Q: What is the target, and where does the binder sit on it?

A: It is an EVE domain-containing protein from Catenuloplanes. The binder, a nanobody, is modelled against a patch of loops with a little strand surface.

Q: Here is the target sequence: MAHWLVQANVAAWRERADREVREWCVKRYRDRVTPGDDVVLWLTGGVGVVAVGRVTGVPYRWGDGSWHAPVEFSRRFFDAPVSRAELKGDPDFAGSAILRMPGAANPFPVTDREWQAIRKHDAART

And the starting nanobody: DVQLQASGGGSVQAGGSLRLSCVASQNISDFIALGWYRQVPGSQRERVALILAEYTDYAGSVEGRFTISRDNAKNSIYLQMNNLKPEDSAVYYCRAHRGRIYWGQGTQVTVSS

The two are predicted to dock like this:
Amino acid sequence: MAHWLVQANVAAWRERADREVREWCVKRYRDRVTPGDDVVLWLTGGVGVVAVGRVTGVPYRWGDGSWHAPVEFSRRFFDAPVSRAELKGDPDFAGSAILRMPGAANPFPVTDREWQAIRKHDAART
Amino acid sequence: DVQLQASGGGSVQAGGSLRLSCVASQNISDFIALGWYRQVPGSQRERVALILAEYTDYAGSVEGRFTISRDNAKNSIYLQMNNLKPEDSAVYYCRAHRGRIYWGQGTQVTVSS
Repeated sequence: MAHWLVQANVAAWRERADREVREWCVKRYRDRVTPGDDVVLWLTGGVGVVAVGRVTGVPYRWGDGSWHAPVEFSRRFFDAPVSRAELKGDPDFAGSAILRMPGAANPFPVTDREWQAIRKHDAART
Repeated sequence: DVQLQASGGGSVQAGGSLRLSCVASQNISDFIALGWYRQVPGSQRERVALILAEYTDYAGSVEGRFTISRDNAKNSIYLQMNNLKPEDSAVYYCRAHRGRIYWGQGTQVTVSS
């Protein structure tokens, strides 16, 4: 089972309910993204992780040549993010694709070690 | 260890304005999330306004009428509430997040029709 990160800014996200299925471009990894894979939502601007969810369907091609997959975010914490600063300071996450190459296209691969770092910080919410 | 002190509530006629203030006991410049929440008796607290890093977000029922802001020099968070309605009556709480979540005590807002 693979883990992914998709990034957006607040304007791109706030108009949708957190529980809505949302189509995300996955073109670069269309052959690897699989239903049941874990996904985190990363907000730009220094925020970090604000939701956890799953890929809910097989990637498919849109008419404009882009490739998309549906993602459902069932666990949302926009007002209590796992911050970029916390994750940058964690050696298990500091080398991640989102931190190294934030200008790359969605999705970003997340290693098992990086995934566990996100979960550790999420679990430490009081 | 961070204490938040909310103030500025009171009674006002519908259509009026109030400005809520929340003063933190420590510097707030490194907080990732700052917000105002409100609660009527018997209901869950609901988020009214949020500063998330450089972005702001509002509940749909207050958008266009309420403005959240911060003043890092004064360690303060504000909520400017314009065109108040009776349904805005609630206890308002400020909240700050820096790895831990800190709540202020409530300040009552009462809007008469």

With each chain numbered sequentially, not by an antibody scheme, what touches what?

A: The binder's framework residues Y37 and R47, along with A33 in CDR1, L50 in CDR2 and R95 in CDR3, surround target D79. Binder I32 and L52 lie against target V47 and P81. All structures and outcomes here come from computed predictions, not measurements.

Q: Binder E54, in CDR2, has no steady target contact. Would E54→G be an upgrade for binding?

A: No, a predicted downgrade, with no reliable placement on the target. Lost contacts don't explain it, though glycine may loosen the loop in this setting. The starting design remains the running best.

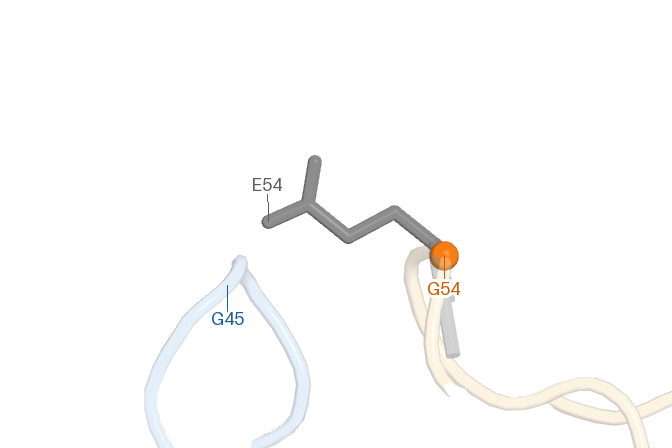
E54→G overlaid on the earlier pose near target G45, with the old side chain gray, the new residue orange and the target blue. Dashes in these pictures mark polar contacts in a single prediction; only those that persist from model to model count as bonds in the text.

Q: Binder L52, in CDR2, rests on target V47 and P81. Is binding enhanced by L52→H?

A: No, it is predicted to be greatly diminished, and the candidate finds no convincing fit. A polar ring is probably a poor replacement for leucine against these nonpolar side chains.

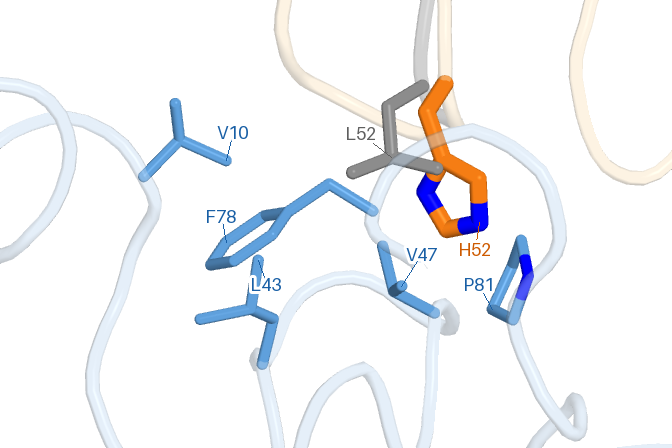
L52→H overlaid on the earlier pose, with target V10, L43, V47, F78 and P81.

Q: Binder A33 sits against target D79. Is A33→P predicted to improve on the running best?

A: No, a step backward, and its position on the target is uncertain. Proline restricts the backbone and removes an amide hydrogen, which may distort CDR1 beside D79.

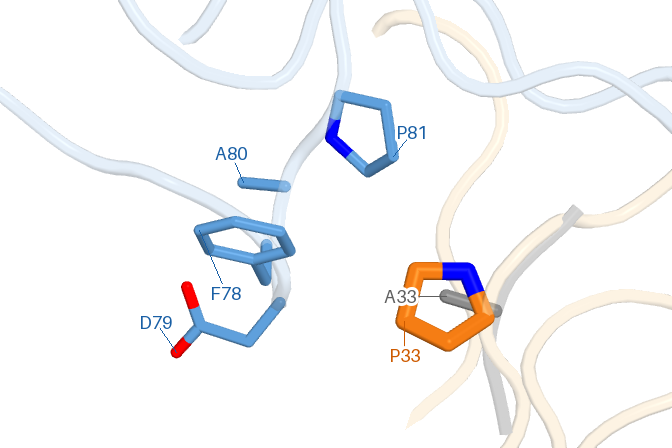
A33→P beside target F78, D79, A80 and P81.

Q: In the binder's CDR2, L52 touches target V47 and P81, Y55 touches V10, and T56 has no steady partner. Suppose someone swaps in L52→I/Y55→K/T56→I. Is that an upgrade?

A: No, a large predicted downgrade, leaving no trustworthy contacts to read. Isoleucine branches closer to the backbone than leucine, and lysine lacks tyrosine's flat face. Either could spoil the packing, but the substitutions can't be separated.

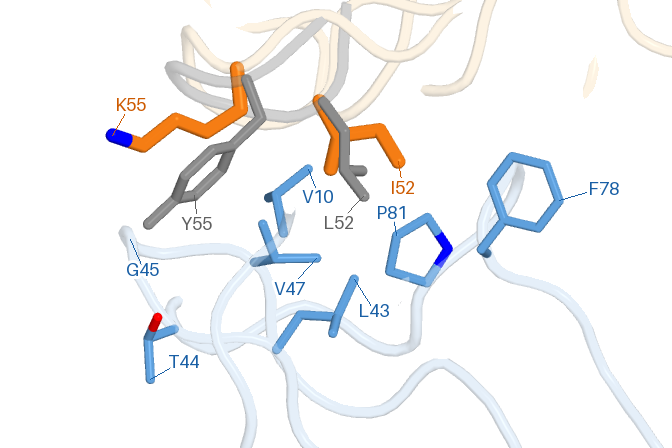
L52→I and Y55→K near target V10, L43, V47, F78 and P81.

Q: In CDR3, binder H97 lies on target A80 and P81 and hydrogen-bonds to the P81 backbone, while G99 grazes target E86 and R125. Binder A33 still meets D79. Does A33→S/H97→F/G99→N enhance binding?

A: No, modelled binding is sharply diminished, and no clear arrangement emerges. Serine and asparagine add polar bulk where the binder had very small residues, so crowding is possible, but this candidate alone can't assign blame.

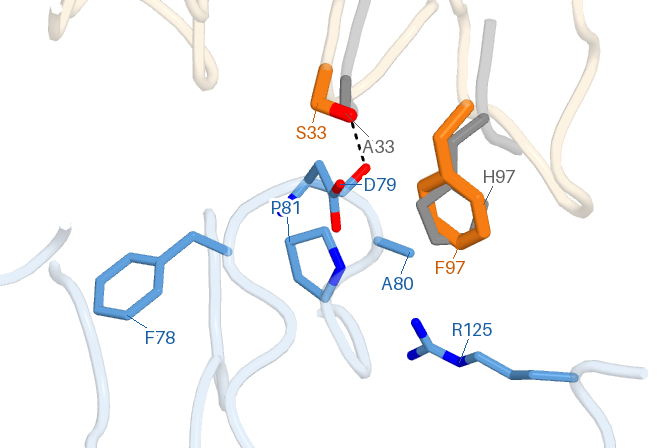
H97→F and A33→S with target F78, D79, A80, P81 and R125.

Q: L52→S/T56→Q/H97→V replaces binder L52 and H97, both touching target P81, and the noncontacting T56. Is it an improvement?

A: No, a long step backward in the prediction, without a dependable pose. The smaller serine and valine may leave P81 poorly covered, although no single substitution is isolated.

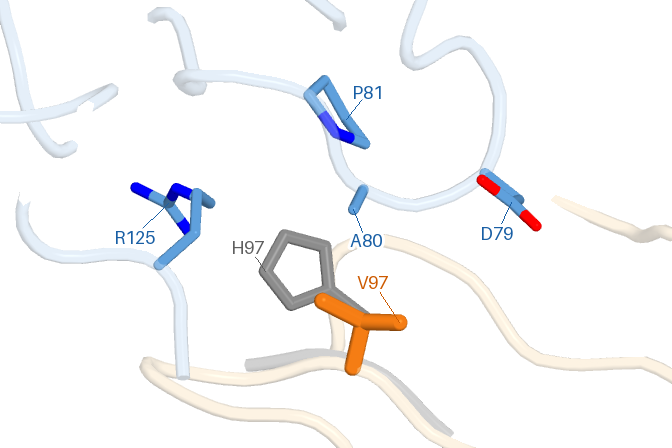
H97→V overlaid on the earlier pose, with target D79, A80, P81 and R125.

Q: Binder D57, in CDR2, leans on target R14 and forms a salt bridge with it. Would D57→E be an upgrade?

A: No, a computed downgrade, and the placement is unresolved. The charge is unchanged, so glutamate's extra length or flexibility may be the difficulty. The starting design is still the running best.

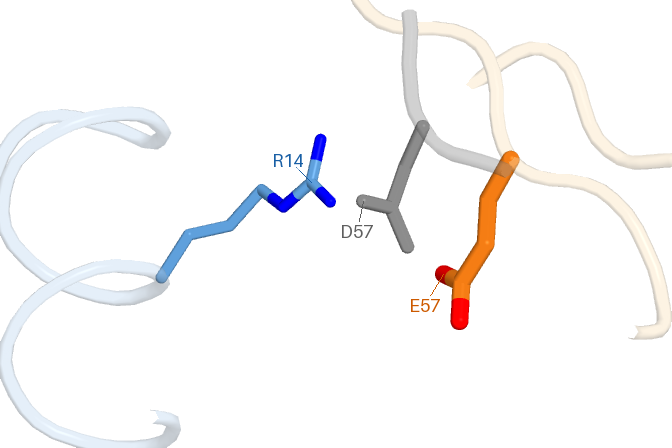
D57→E beside target R14.

Q: Is binding enhanced by H97→F alone, replacing the histidine that touches target A80 and P81 and bonds to the P81 backbone?

A: Yes, predicted binding is enhanced, and the substitution is carried forward. Binder F97 loses the hydrogen bond but keeps A80 and P81 and also reaches target R125. A larger, nonpolar ring seems to repay that loss through packing. This suggests that the earlier candidate containing F97 suffered from its other substitutions or from the combination.

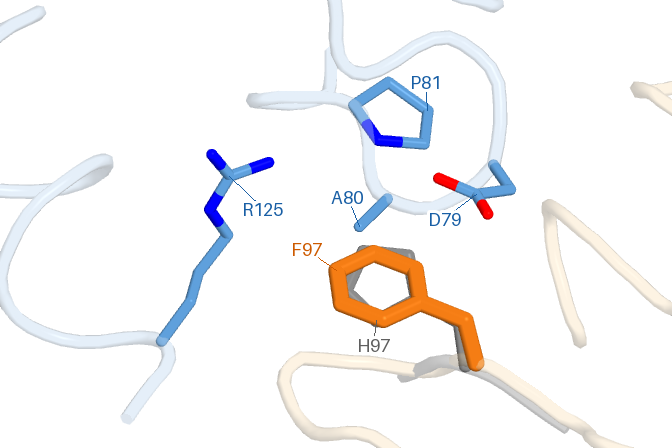
H97→F with target D79, A80, P81 and R125.

Q: With binder F97 now against target A80, P81 and R125, is F97→R predicted to improve on the running best?

A: No, a major step backward, with no credible docking. Arginine gives up the aromatic ring and probably brings a positive charge too near target R125. F97 stays.

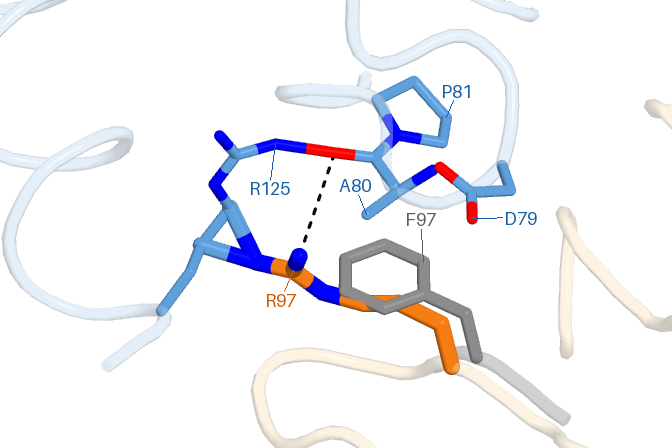
F97→R with target D79, A80, P81 and R125.

Q: Binder Y55 now covers target V10 and A11. Suppose someone swaps in Y55→G. Would that be an upgrade?

A: No, a steep predicted downgrade, and the complex becomes uncertain. Removing the side chain likely uncovers that small nonpolar patch and may make CDR2 floppier.

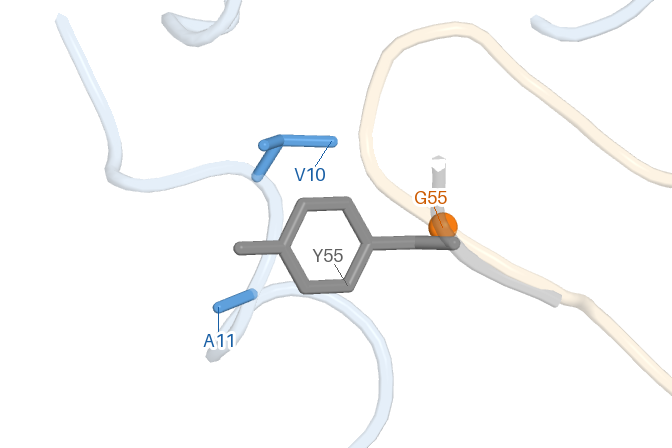
Y55→G overlaid on the earlier pose, with target V10 and A11.

Q: Binder R95 presses against target D79, forms a salt bridge with it and hydrogen-bonds to its backbone. Binder F97 meets A80, P81 and R125, and G99 skims E86 and R125. Does R95→N/F97→W/G99→W enhance binding?

A: No, expected binding is much diminished, with no settled pose. Asparagine cannot supply the salt bridge, and the tryptophans may overcrowd CDR3. Their separate shares are unknown.

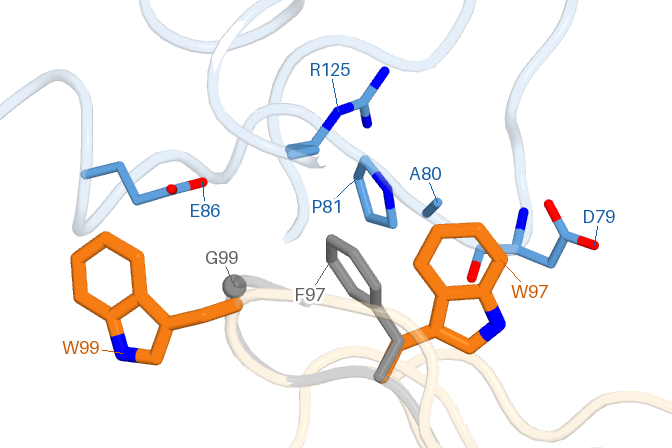
F97→W and G99→W overlaid on the earlier pose, with target D79, A80, P81, E86 and R125.

Q: Binder I32, in CDR1, contacts target V47 and P81. Is I32→L an improvement on the running best?

A: Yes, a predicted improvement, and it is kept alongside F97. Binder L32 retains those contacts and adds target S83. Leucine is similarly nonpolar but branches farther out, a shape that apparently suits this surface.

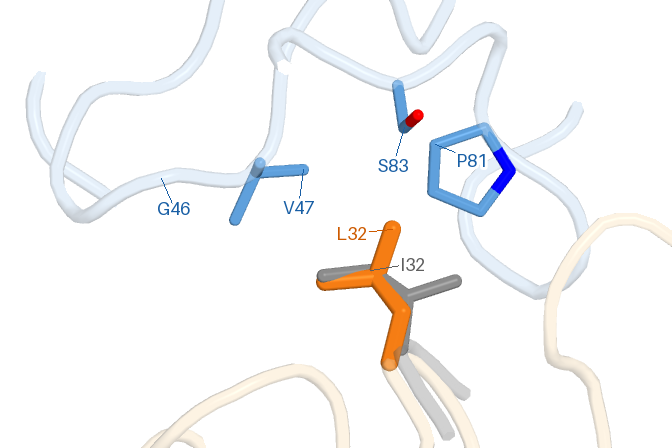
I32→L with target G46, V47, P81 and S83.

Q: In this running best, binder D57 only brushes target E15 and R16. Would D57→K be an upgrade?

A: No, a modelled downgrade, so it is not kept. Binder K57 hydrogen-bonds to the backbone of target V10 and W13 and lies along W13 and R14, while binder Y55 gains target A11. However, binder L50 and L52 both lose target F78. That lost packing may count against it here, but the contacts alone don't settle the cause.

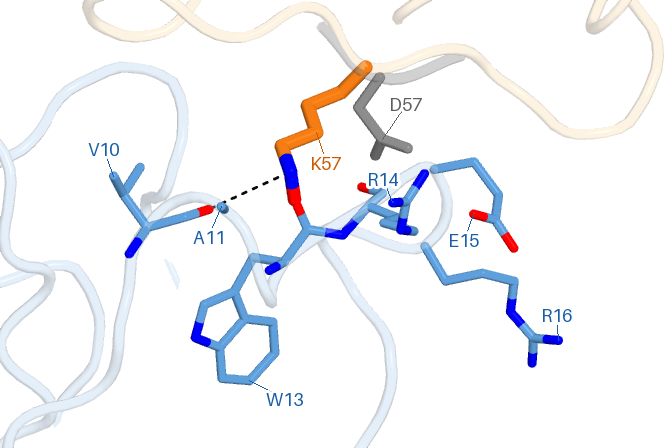
D57→K with target V10, A11, W13, R14, E15 and R16.

Q: Binder R95 still holds target D79 through packing, a salt bridge and a backbone hydrogen bond. Is binding enhanced by R95→Q?

A: No, it is predicted to be greatly diminished. Binder Q95 still touches and hydrogen-bonds to D79, and binder I101 gains target A80, but the salt bridge and backbone bond are gone. A neutral amide seemingly cannot replace arginine's charge and reach, and R95 stays.

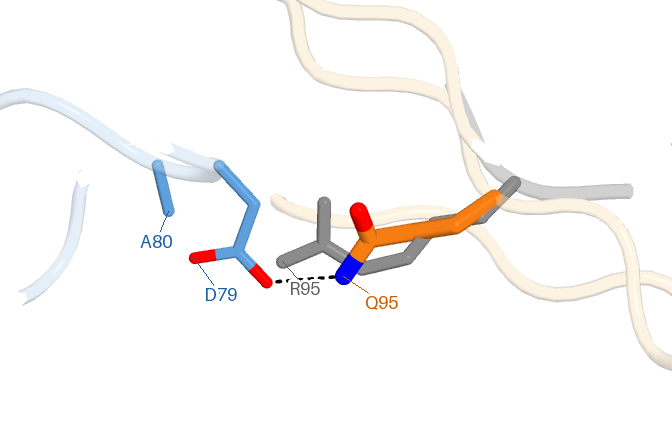
R95→Q beside target D79 and A80.

Q: Binder E54 and T56 have no steady partners, and D57 only grazes target E15 and R16. Is E54→G/T56→I/D57→K predicted to be an improvement?

A: Yes, an improvement, and it becomes the running best. Binder K57 hydrogen-bonds to the backbone of target V10, A11 and W13, and Y55 gains A11. G54 and I56 make no lasting contact. Binder L32 loses target V47, and L50 and L52 lose F78, so losing F78 is not decisive in itself.

Lysine's charged tip suits backbone carbonyls, yet D57→K fares worse alone, as does E54→G on the starting design. Perhaps the neighboring substitutions reshape CDR2 to present the lysine better. The credit belongs to the combination.

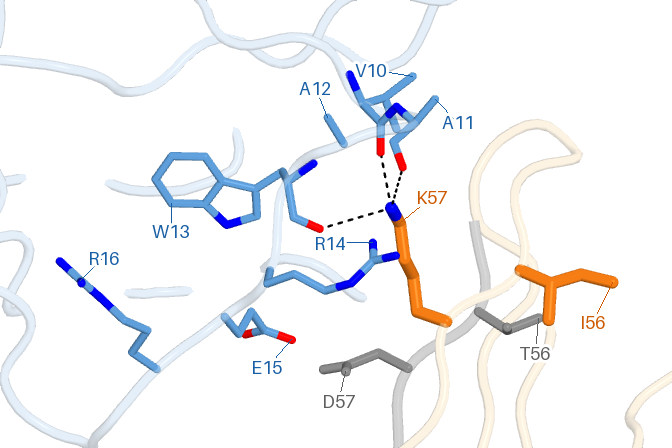
D57→K and T56→I beside the target stretch from V10 to R16.

Q: Binder G99 now lightly touches target R125 and T126. Suppose someone swaps in G99→N. Is that an upgrade?

A: No, a large predicted downgrade, so glycine stays. N99 only skims target E86 and R125, while binder K57 loses its bonds to the V10 and A11 backbone. Glycine may permit a CDR3 shape or close approach that seats the whole binder.

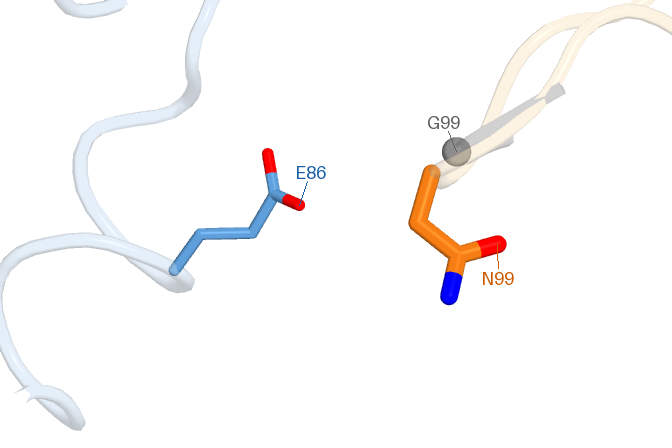
G99→N near target E86.

Q: Which design is best overall?

A: The one carrying I32→L/E54→G/T56→I/D57→K/H97→F. It is predicted to be far better than the start, with moderate confidence in its interface. Its sequence is: DVQLQASGGGSVQAGGSLRLSCVASQNISDFLALGWYRQVPGSQRERVALILAGYIKYAGSVEGRFTISRDNAKNSIYLQMNNLKPEDSAVYYCRAFRGRIYWGQGTQVTVSS

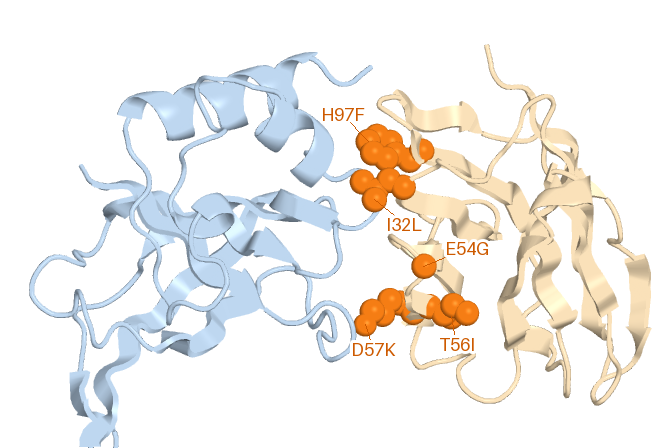
The final complex, with the target pale blue, the binder pale orange and the side chains that differ from the start as orange spheres.

Q: What does this target want from a binder?

A: The predictions favor a positively charged, hydrogen-bonding surround for target D79. Binder R95 is central, supported by Y37 and by R47, which also pairs with target E15, while A33 and L50 pack alongside. Of these, Y37, R47 and L50 are supported by their contacts alone.

Around target P81, they favor nonpolar side chains of particular shapes: leucine at binder positions 32 and 52, and phenylalanine at 97. At the target loop from V10 to W13, they favor binder Y55 for packing and K57 for backbone bonds, the latter only in company with G54 and I56.

They disfavor neutralizing binder R95, putting histidine at 52, arginine at 97 or proline at 33, stripping the ring from 55, and enlarging G99. New hydrogen bonds alone don't guarantee better predicted binding, and a substitution that loses alone can still belong to a favored combination.